# Side-chain swaps in a nanobody designed against RelE1

The target is the putative toxin RelE1 from Euryarchaeota, or possibly one domain of it: MGEVYRVIVDKNIVKKAKKHLKPAQRKKLAEFIDTLKTNPYPKPPYDLKPVKGEKTEKTNTYRFRIGDYRVFYTVYWNEKVIVVTDLKPRETAYKR

The starting nanobody, numbered sequentially along its chain: QVQLVESGGGLVQAGGSLRLSCAASGFTFIGGFSHWYRQAPGKEREWVAAISRGGSGTHYADSVKGRFTISRDNAKNTVYLQMNSLKPEDTAVYYCNVLGPRRGEPVYDYWGQGTQVTVSA

Modelled complex:
Amino acid sequence: MGEVYRVIVDKNIVKKAKKHLKPAQRKKLAEFIDTLKTNPYPKPPYDLKPVKGEKTEKTNTYRFRIGDYRVFYTVYWNEKVIVVTDLKPRETAYKR
Amino acid sequence: QVQLVESGGGLVQAGGSLRLSCAASGFTFIGGFSHWYRQAPGKEREWVAAISRGGSGTHYADSVKGRFTISRDNAKNTVYLQMNSLKPEDTAVYYCNVLGPRRGEPVYDYWGQGTQVTVSA
């Protein structure tokens, strides 16, 4: 593996994942983060999209959907650094 | 012989402020991605803040957001961490980490030896 990325994860994201994600989802998130080390934009089965409106020559921000949540991360291509920035609920359908 | 030297640590009362510096010698690192990490006794090292080589990309751990500010002065080869509203939970050894540029140059990953920050109640 010729290219390795440093992946930075805030400890609070791990805490949120333990609180809000099911065990299978936590395993999928861990595998995804590990994959980012060598492949910053992995192909399916991951549900991964660029963040709308993001236009940079040297960075990109992406979101990874997992269950009712989204994980956001920013790739610094020149530095080979990825910062996992948040775990947020998805927008849900309105119900009463 | 590349050295990163942290400074500015010390003993401070809760609510106080400190400014940490990470100065590089033996190379120019203005093209490097810089981080602060910390490690409290008996705990794993945790990431605190990061700044991109140009200074425009800043990121913070949730536990310090709004209280800590990372900055850099590339003319001085120095990265700073301004720590305000310090809490006893911020007590740790603080480490500077610099990841080097990738444009046709070897990747480097340098760490300082750390500086102790102690916040008393």

All structures here were computed, and every effect reflects a prediction about the interface rather than a measurement.

## 1. L99F and P101R

Both swaps fell in the binder's CDR3, where Leu99 lay against the target's Arg6 and Pro101 only grazed its Asn78. The mutant scored above the starting design and became the best design so far.

Phe99 kept the Arg6 contact and also reached the target's Lys80 and Val81, while Arg101 lay along Lys80 and hydrogen-bonded to the backbone of the target's Glu3. Both larger side chains probably covered more surface, but their contributions could not be separated.

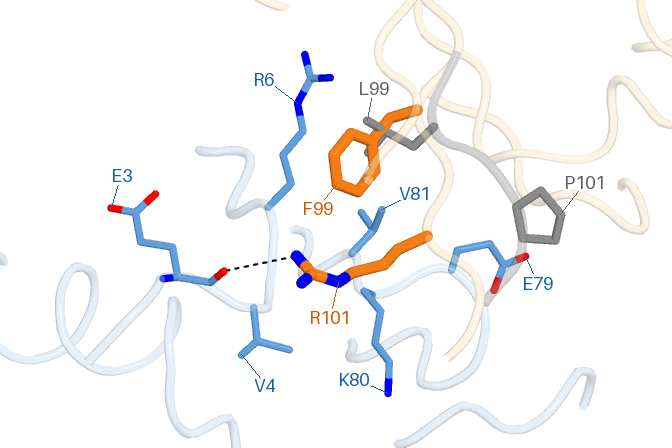
L99F and P101R with target residues including Glu3, Arg6, Lys80 and Val81, showing old side chains in gray, new ones in orange and the target's in blue. Dashes in these pictures mark polar contacts in a single prediction; the text goes by what most predictions agree on, which may be fewer bonds.

## 2. F33Y and G55L

The binder's Phe33, in CDR1, rested on the target's Tyr76, Glu79 and Val81, and Gly55, in CDR2, brushed the target's Glu57. The mutant came out far behind in the prediction and was dropped.

It could not be placed reliably on the target. An added hydroxyl at a largely nonpolar contact may have been costly, or leucine may have strained a loop that needed glycine.

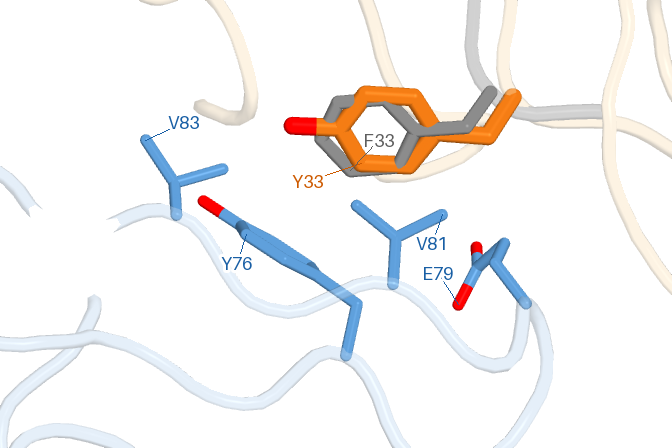
F33Y with the target's Tyr76, Glu79, Val81 and Val83.

## 3. S52H and D109Y

In the binder's CDR2, Ser52 hydrogen-bonded to the target's Glu57 and touched its Tyr76. Asp109, in CDR3, formed a salt bridge with the target's Arg6. The modelled interaction got much weaker, and neither swap was kept.

No dependable binding arrangement emerged. Two small polar groups had given way to rings, and either could have disrupted the fit.

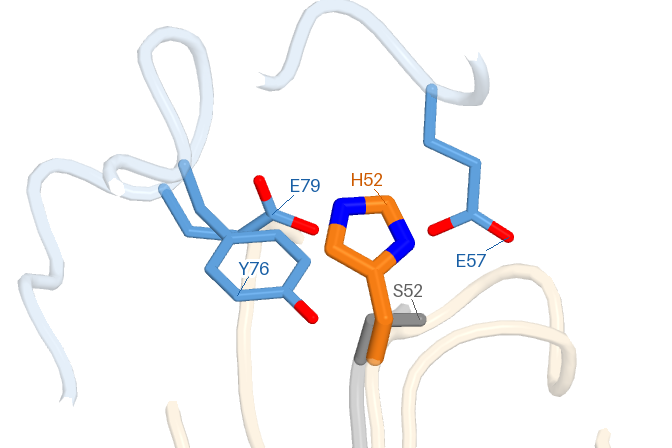
S52H, laid onto the earlier design's pose, with the target's Glu57, Tyr76 and Glu79.

## 4. G54D

The binder's Gly54, in CDR2, had only marginal contact with the target's Glu57. With aspartate there, computed binding was essentially unchanged, so the glycine stayed.

Asp54 formed a salt bridge with the target's Lys58, but the binder's Ser52 and Ser56 lost their hydrogen bonds to Glu57. The gain and the losses apparently cancelled.

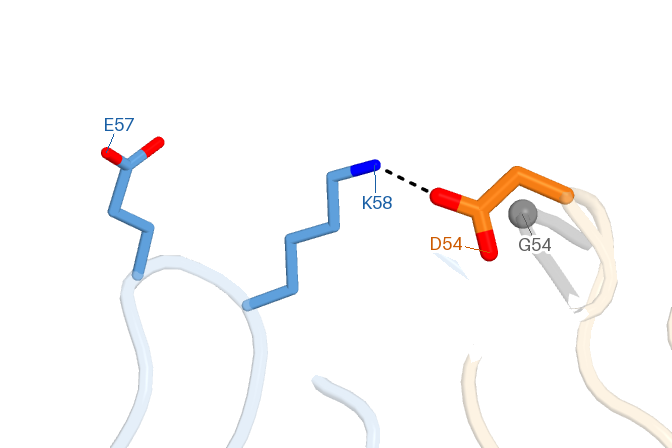
G54D with the target's Glu57 and Lys58.

## 5. S56N and N97L

The binder's Ser56, in CDR2, hydrogen-bonded to the target's Glu57 through both backbone and side chain. Asn97, in CDR3, hydrogen-bonded to the target's Arg6. Together the swaps were predicted to destabilize the complex severely, and they were discarded.

The mutant's position on the target was uncertain. Leucine cannot accept a hydrogen bond from arginine, which offered one explanation, although Asn56 may also have contributed.

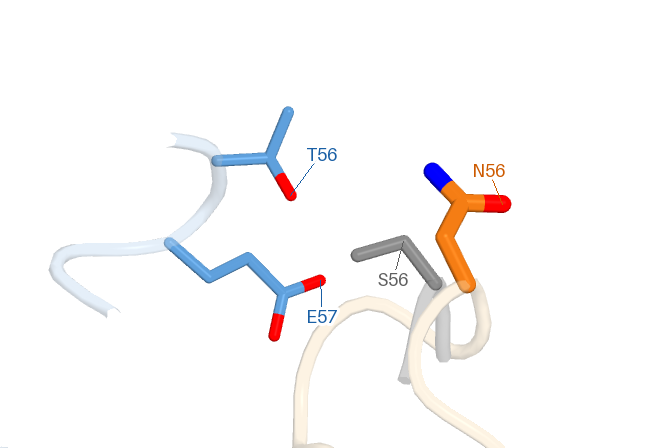
S56N, laid onto the earlier design's pose, with the target's Thr56 and Glu57.

## 6. R101Y and D109E

In the binder's CDR3, Arg101 touched the target's Lys80 and hydrogen-bonded to its Glu3 backbone, while Asp109 paired with its Arg6. This mutant scored below the best design so far and was set aside.

Glu109 preserved the salt bridge, and the binder's His59 gained contact with the target's Thr85, but Tyr101 found no lasting partner. Losing the arginine's contacts was the likelier cause, though neither swap was tested alone.

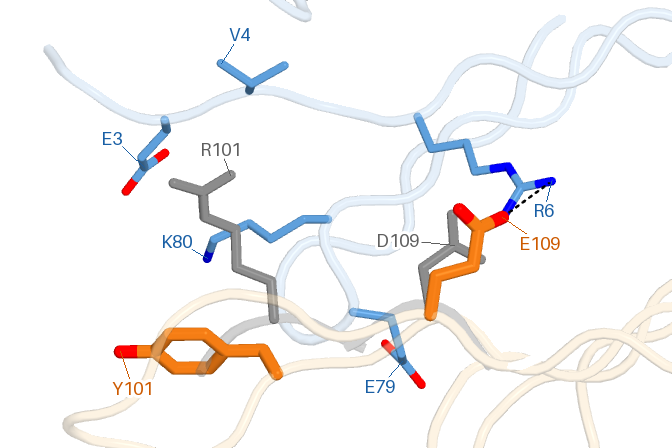
R101Y and D109E with target residues including Glu3, Arg6 and Lys80.

## 7. F33M

This swap replaced the CDR1 ring that sat against the target's Tyr76, Glu79 and Val81. Computed binding went up, and the mutant became the best design so far.

Met33 touched the same three residues, so the contacts alone did not explain the gain. A flexible, unbranched side chain may have followed this surface more closely than a rigid ring.

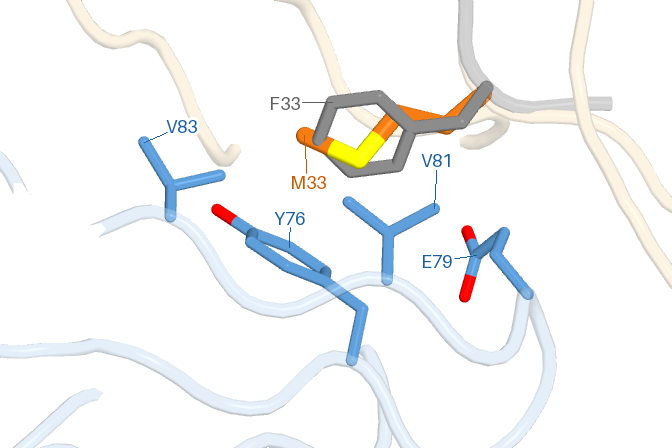
F33M with the target's Tyr76, Glu79, Val81 and Val83.

## 8. G54F and G55F

In the binder's CDR2, the backbone of Gly54 now hydrogen-bonded to the target's Glu57, which Gly55 just skimmed. The double mutant scored far below the best design so far and went no further.

Phe54 leaned on Glu57 without the hydrogen bond, and Phe55 made no consistent contact. Glycine permits backbone angles that other residues resist, so replacing both may have distorted the loop.

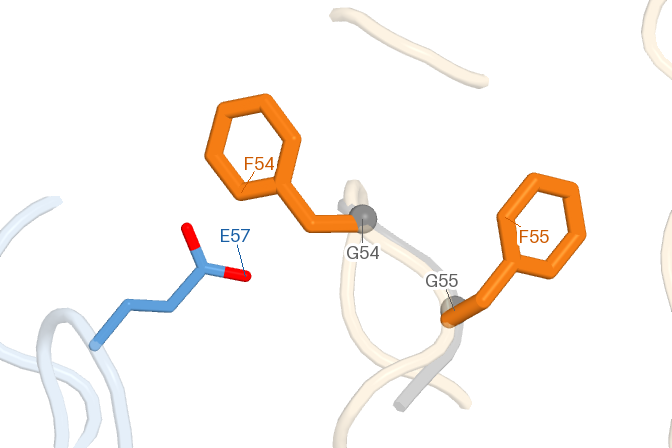
G54F and G55F with the target's Glu57.

## 9. M33L and H59F

The binder's Met33 covered the target's Tyr76, Glu79 and Val81. His59, in CDR2, touched the target's Thr74, Tyr76 and Val83 and hydrogen-bonded to Tyr76. Computed binding went down sharply, so both original residues stayed.

The prediction gave no trustworthy complex. Phenylalanine lacks histidine's hydrogen-bonding nitrogens, and leucine branches where methionine does not; either difference could have mattered.

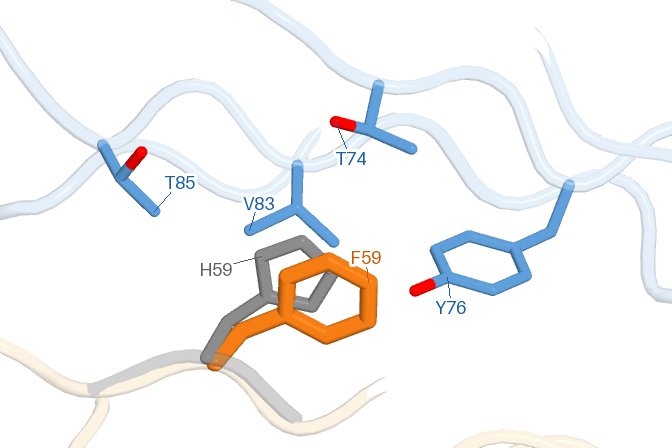
H59F, laid onto the earlier design's pose, with the target's Thr74, Tyr76, Val83 and Thr85.

## 10. S52T

This swap added a methyl group to the binder's Ser52, which hydrogen-bonded to the target's Glu57 beside its Tyr76. The modelled interaction got much weaker, and serine was retained.

Thr52 still touched Tyr76 but lost the Glu57 bond. Elsewhere, the binder's Arg53 lost a backbone hydrogen bond to the target's Glu79, and Arg101 gained a salt bridge with the target's Glu3. Threonine still has a hydroxyl, so the added bulk probably kept it from lining up with Glu57.

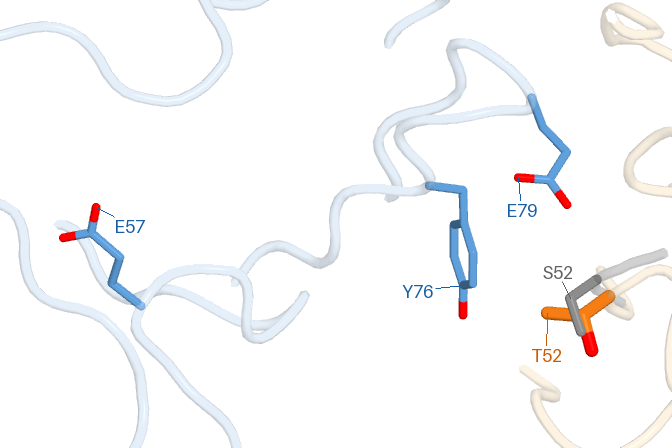
S52T with the target's Glu57, Tyr76 and Glu79.

## 11. S52H and T58I

Here the binder's Ser52, partner of the target's Glu57 and Tyr76, changed along with Thr58, a CDR2 residue in faint contact with Tyr76. The mutant came out behind in the prediction and was not kept.

His52 touched Tyr76 and hydrogen-bonded to the target's Glu79 instead of Glu57. Ile58 had no regular contact, and the binder's Arg53 again lost its backbone bond to Glu79. The new bond may have only partly replaced the old, though Ile58's share was unknown.

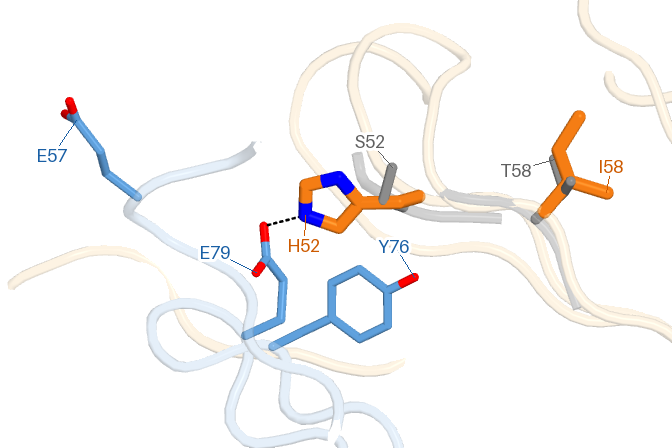
S52H and T58I with the target's Glu57, Tyr76 and Glu79.

## 12. S56F

The binder's Ser56 held the target's Glu57 through backbone and side-chain hydrogen bonds. The phenylalanine mutant scored about level with the best design so far, which remained in place.

Phe56 lay against Glu57 without those bonds, and the binder's Arg53 lost its backbone bond to the target's Glu79. The ring's contact may have compensated, suggesting that serine was less important at 56 than at 52.

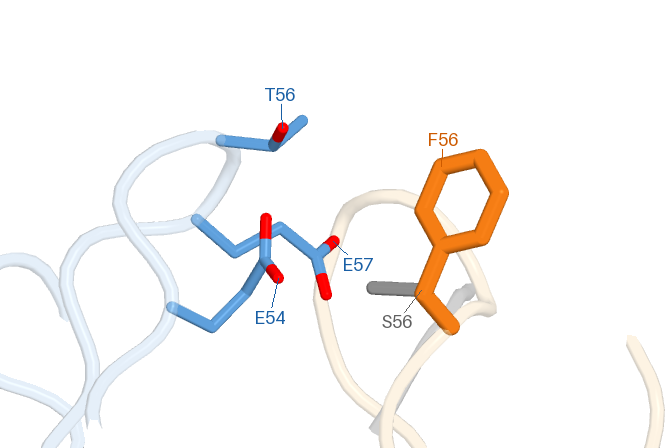
S56F with the target's Glu54, Thr56 and Glu57.

## 13. G31K and G54L

The binder's Gly31, in CDR1, scarcely reached the target's Glu79, while Gly54 made a backbone hydrogen bond to its Glu57. The pair was predicted to stabilize the complex, and this mutant became the best design so far.

Lys31 had no persistent contact. Leu54 kept the backbone bond and added side-chain contact with Glu57. The binder's Arg53 shifted its backbone bond from Glu79 to Glu57, and Arg101 gained a backbone-to-backbone bond with Glu79. A closer grip on Glu57 was a plausible reason, but lysine's charge could also have helped near these glutamates.

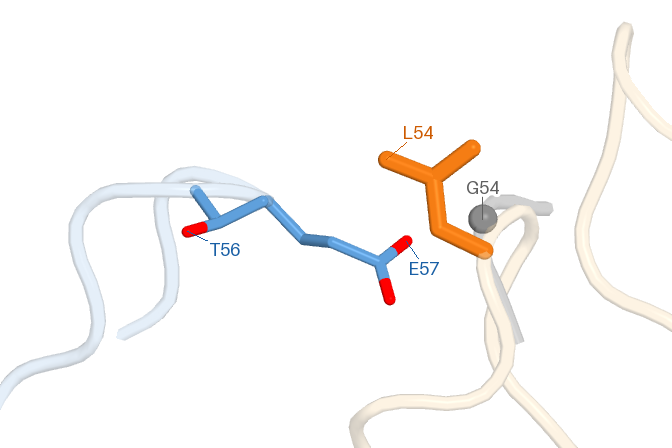
G54L with the target's Thr56 and Glu57.

## 14. S52V

Valine replaced the binder's Ser52, which touched the target's Tyr76 and donated a hydrogen bond to its Glu57. Computed binding went down steeply, and the swap was rejected.

Val52 kept only the Tyr76 contact. The binder's Arg53 and Leu54 also lost their backbone bonds to Glu57, and Leu54 no longer rested on it. The serine hydroxyl therefore seemed to help position Glu57 for the neighbouring residues.

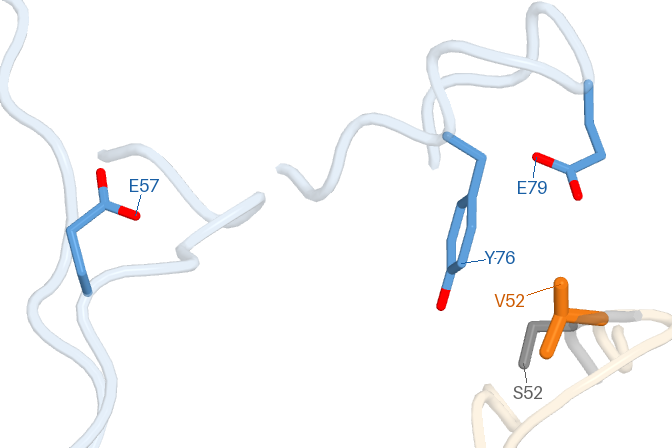
S52V with the target's Glu57, Tyr76 and Glu79.

## 15. R53K and P106N

The binder's Arg53, in CDR2, formed a salt bridge with the target's Glu79 and a backbone hydrogen bond with its Glu57. Pro106, in CDR3, had no sustained target contact. The modelled interaction hardly changed, and the swaps were not adopted.

Lys53 reproduced the arginine's contacts, and Asn106 stayed unengaged. Either long, positive side chain apparently suited Glu79.

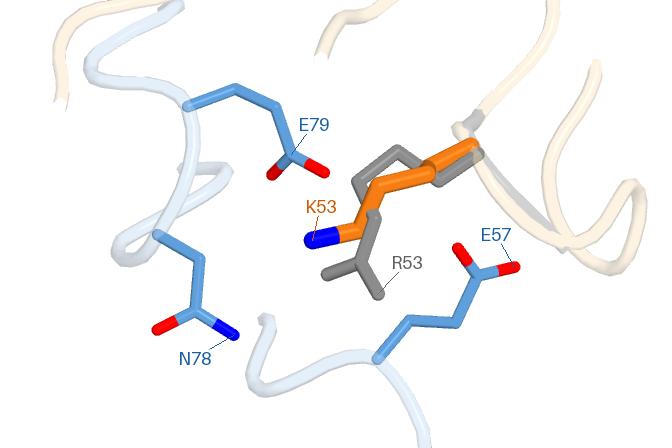
R53K with the target's Glu57, Asn78 and Glu79.

## 16. M33L and S52Y

The binder's Met33 and Ser52 both touched the target's Tyr76; Met33 also met its Glu79 and Val81, and Ser52 bonded to its Glu57. The mutant came out far behind in the prediction and was dropped.

No reliable docking was found. Given the earlier swaps at 52, tyrosine's bulk was a likely cause. Leu33 had appeared only alongside other swaps, so its own effect remained unknown.

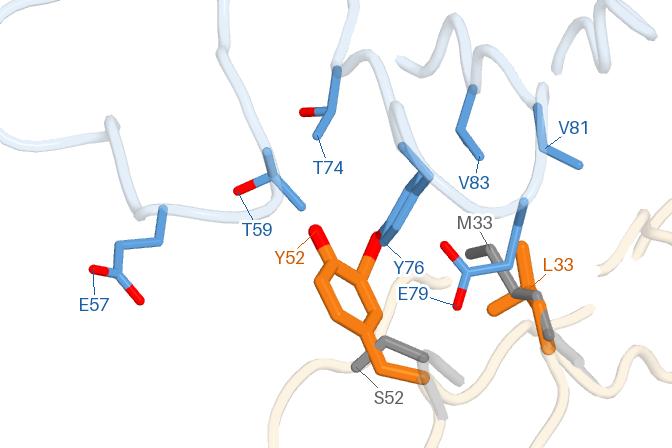
S52Y and M33L with target residues including Glu57, Tyr76, Glu79 and Val81.

## 17. F99W

The binder's Phe99, in CDR3, now lay against the target's Arg6 and Val81. Tryptophan left computed binding about where it was, so phenylalanine stayed.

Trp99 kept both contacts and added the target's Lys80, but the binder's Arg101 lost its backbone bond with the target's Glu79. The larger ring may have gained surface at its neighbour's expense.

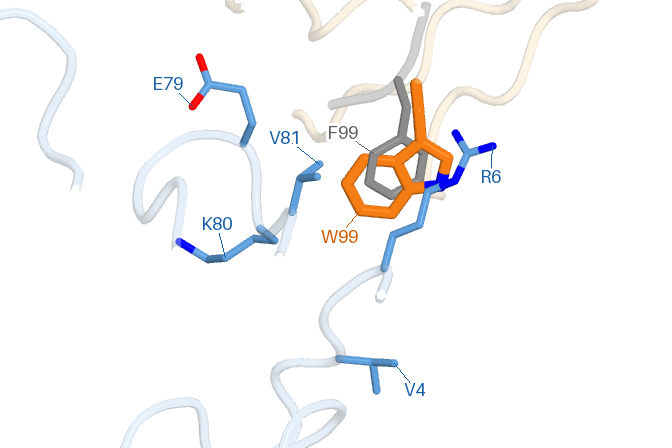
F99W with target residues including Arg6, Glu79, Lys80 and Val81.

## 18. D109F

The binder's Asp109, salt-bridged to the target's Arg6, was exchanged for phenylalanine. This was predicted to destabilize the complex greatly, and aspartate was retained.

The mutant had no well-defined placement, as with the earlier one containing Tyr109. This time the swap stood alone, suggesting that a bulky ring was a poor substitute for a compact polar partner of Arg6.

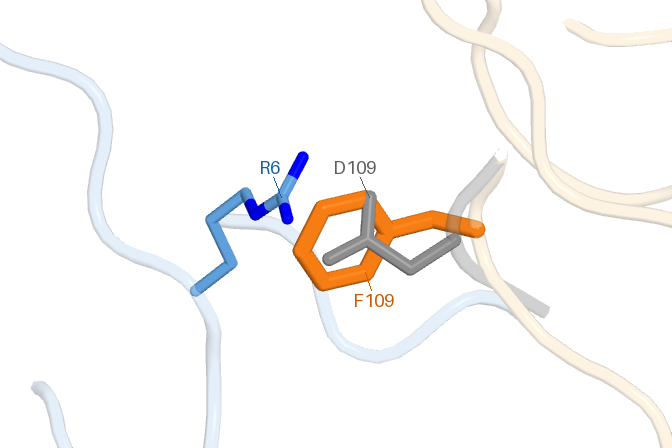
D109F, laid onto the earlier design's pose, with the target's Arg6.

## 19. D109N

Asparagine removed the charge of the binder's Asp109, which paired with the target's Arg6, while keeping nearly the same shape. The mutant scored about even with the best design so far and did not replace it.

Asn109 hydrogen-bonded to Arg6. A well-placed acceptor thus appeared sufficient, even without a full salt bridge.

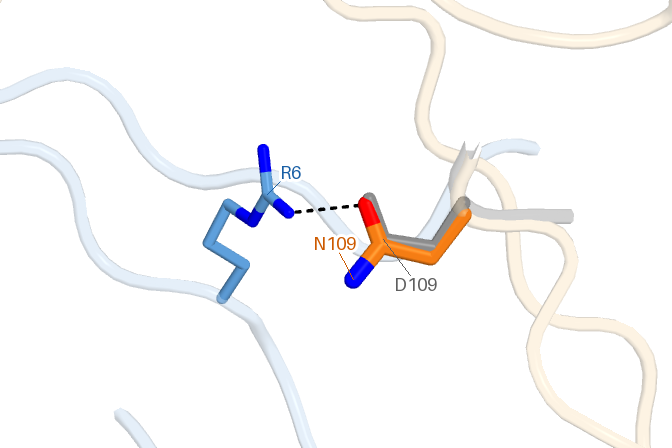
D109N with the target's Arg6.

## The final design and what the predictions favor

The best design overall was mutant 13, carrying G31K, F33M, G54L, L99F and P101R. It scored far above the start, with a confidently predicted interface.

Its sequence: QVQLVESGGGLVQAGGSLRLSCAASGFTFIKGMSHWYRQAPGKEREWVAAISRLGSGTHYADSVKGRFTISRDNAKNTVYLQMNSLKPEDTAVYYCNVFGRRRGEPVYDYWGQGTQVTVSA

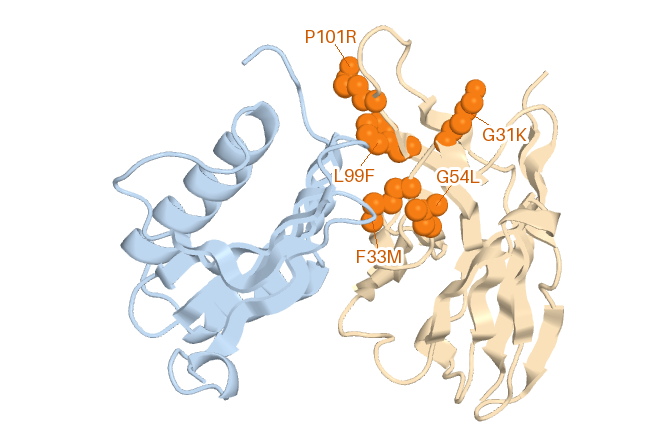
The whole final complex, with the target pale blue, the binder pale orange and side chains that differ from the start as orange spheres.

The predictions favored a CDR2 loop that held the target's Glu57 through Ser52 and the backbone of binder residues 53 to 56. Leucine at 54 belonged to an improved mutant, and either arginine or lysine at 53 served the target's Glu79.

On the target's strands, the preferred partners were methionine at binder position 33, against Tyr76 and Val81, and phenylalanine or tryptophan at 99, against Arg6 and Val81. Arg6 also called for a polar acceptor at 109, such as aspartate or asparagine. Arginine at 101 reached the target's Lys80 and nearby backbone, ending with bonds to Val4 and Glu79.

The binder's His59 and Asn97 supplied hydrogen bonds to the target's Tyr76 and Arg6, but were never changed alone. Framework contacts went untested, including Trp47 against the target's Ile8 and Val83, and Glu46 with its Lys11.

The clearest things to avoid were a larger or branched residue at binder position 52 and an aromatic ring at 109. Replacing Gly55 also looked risky, although that evidence came only from double mutants.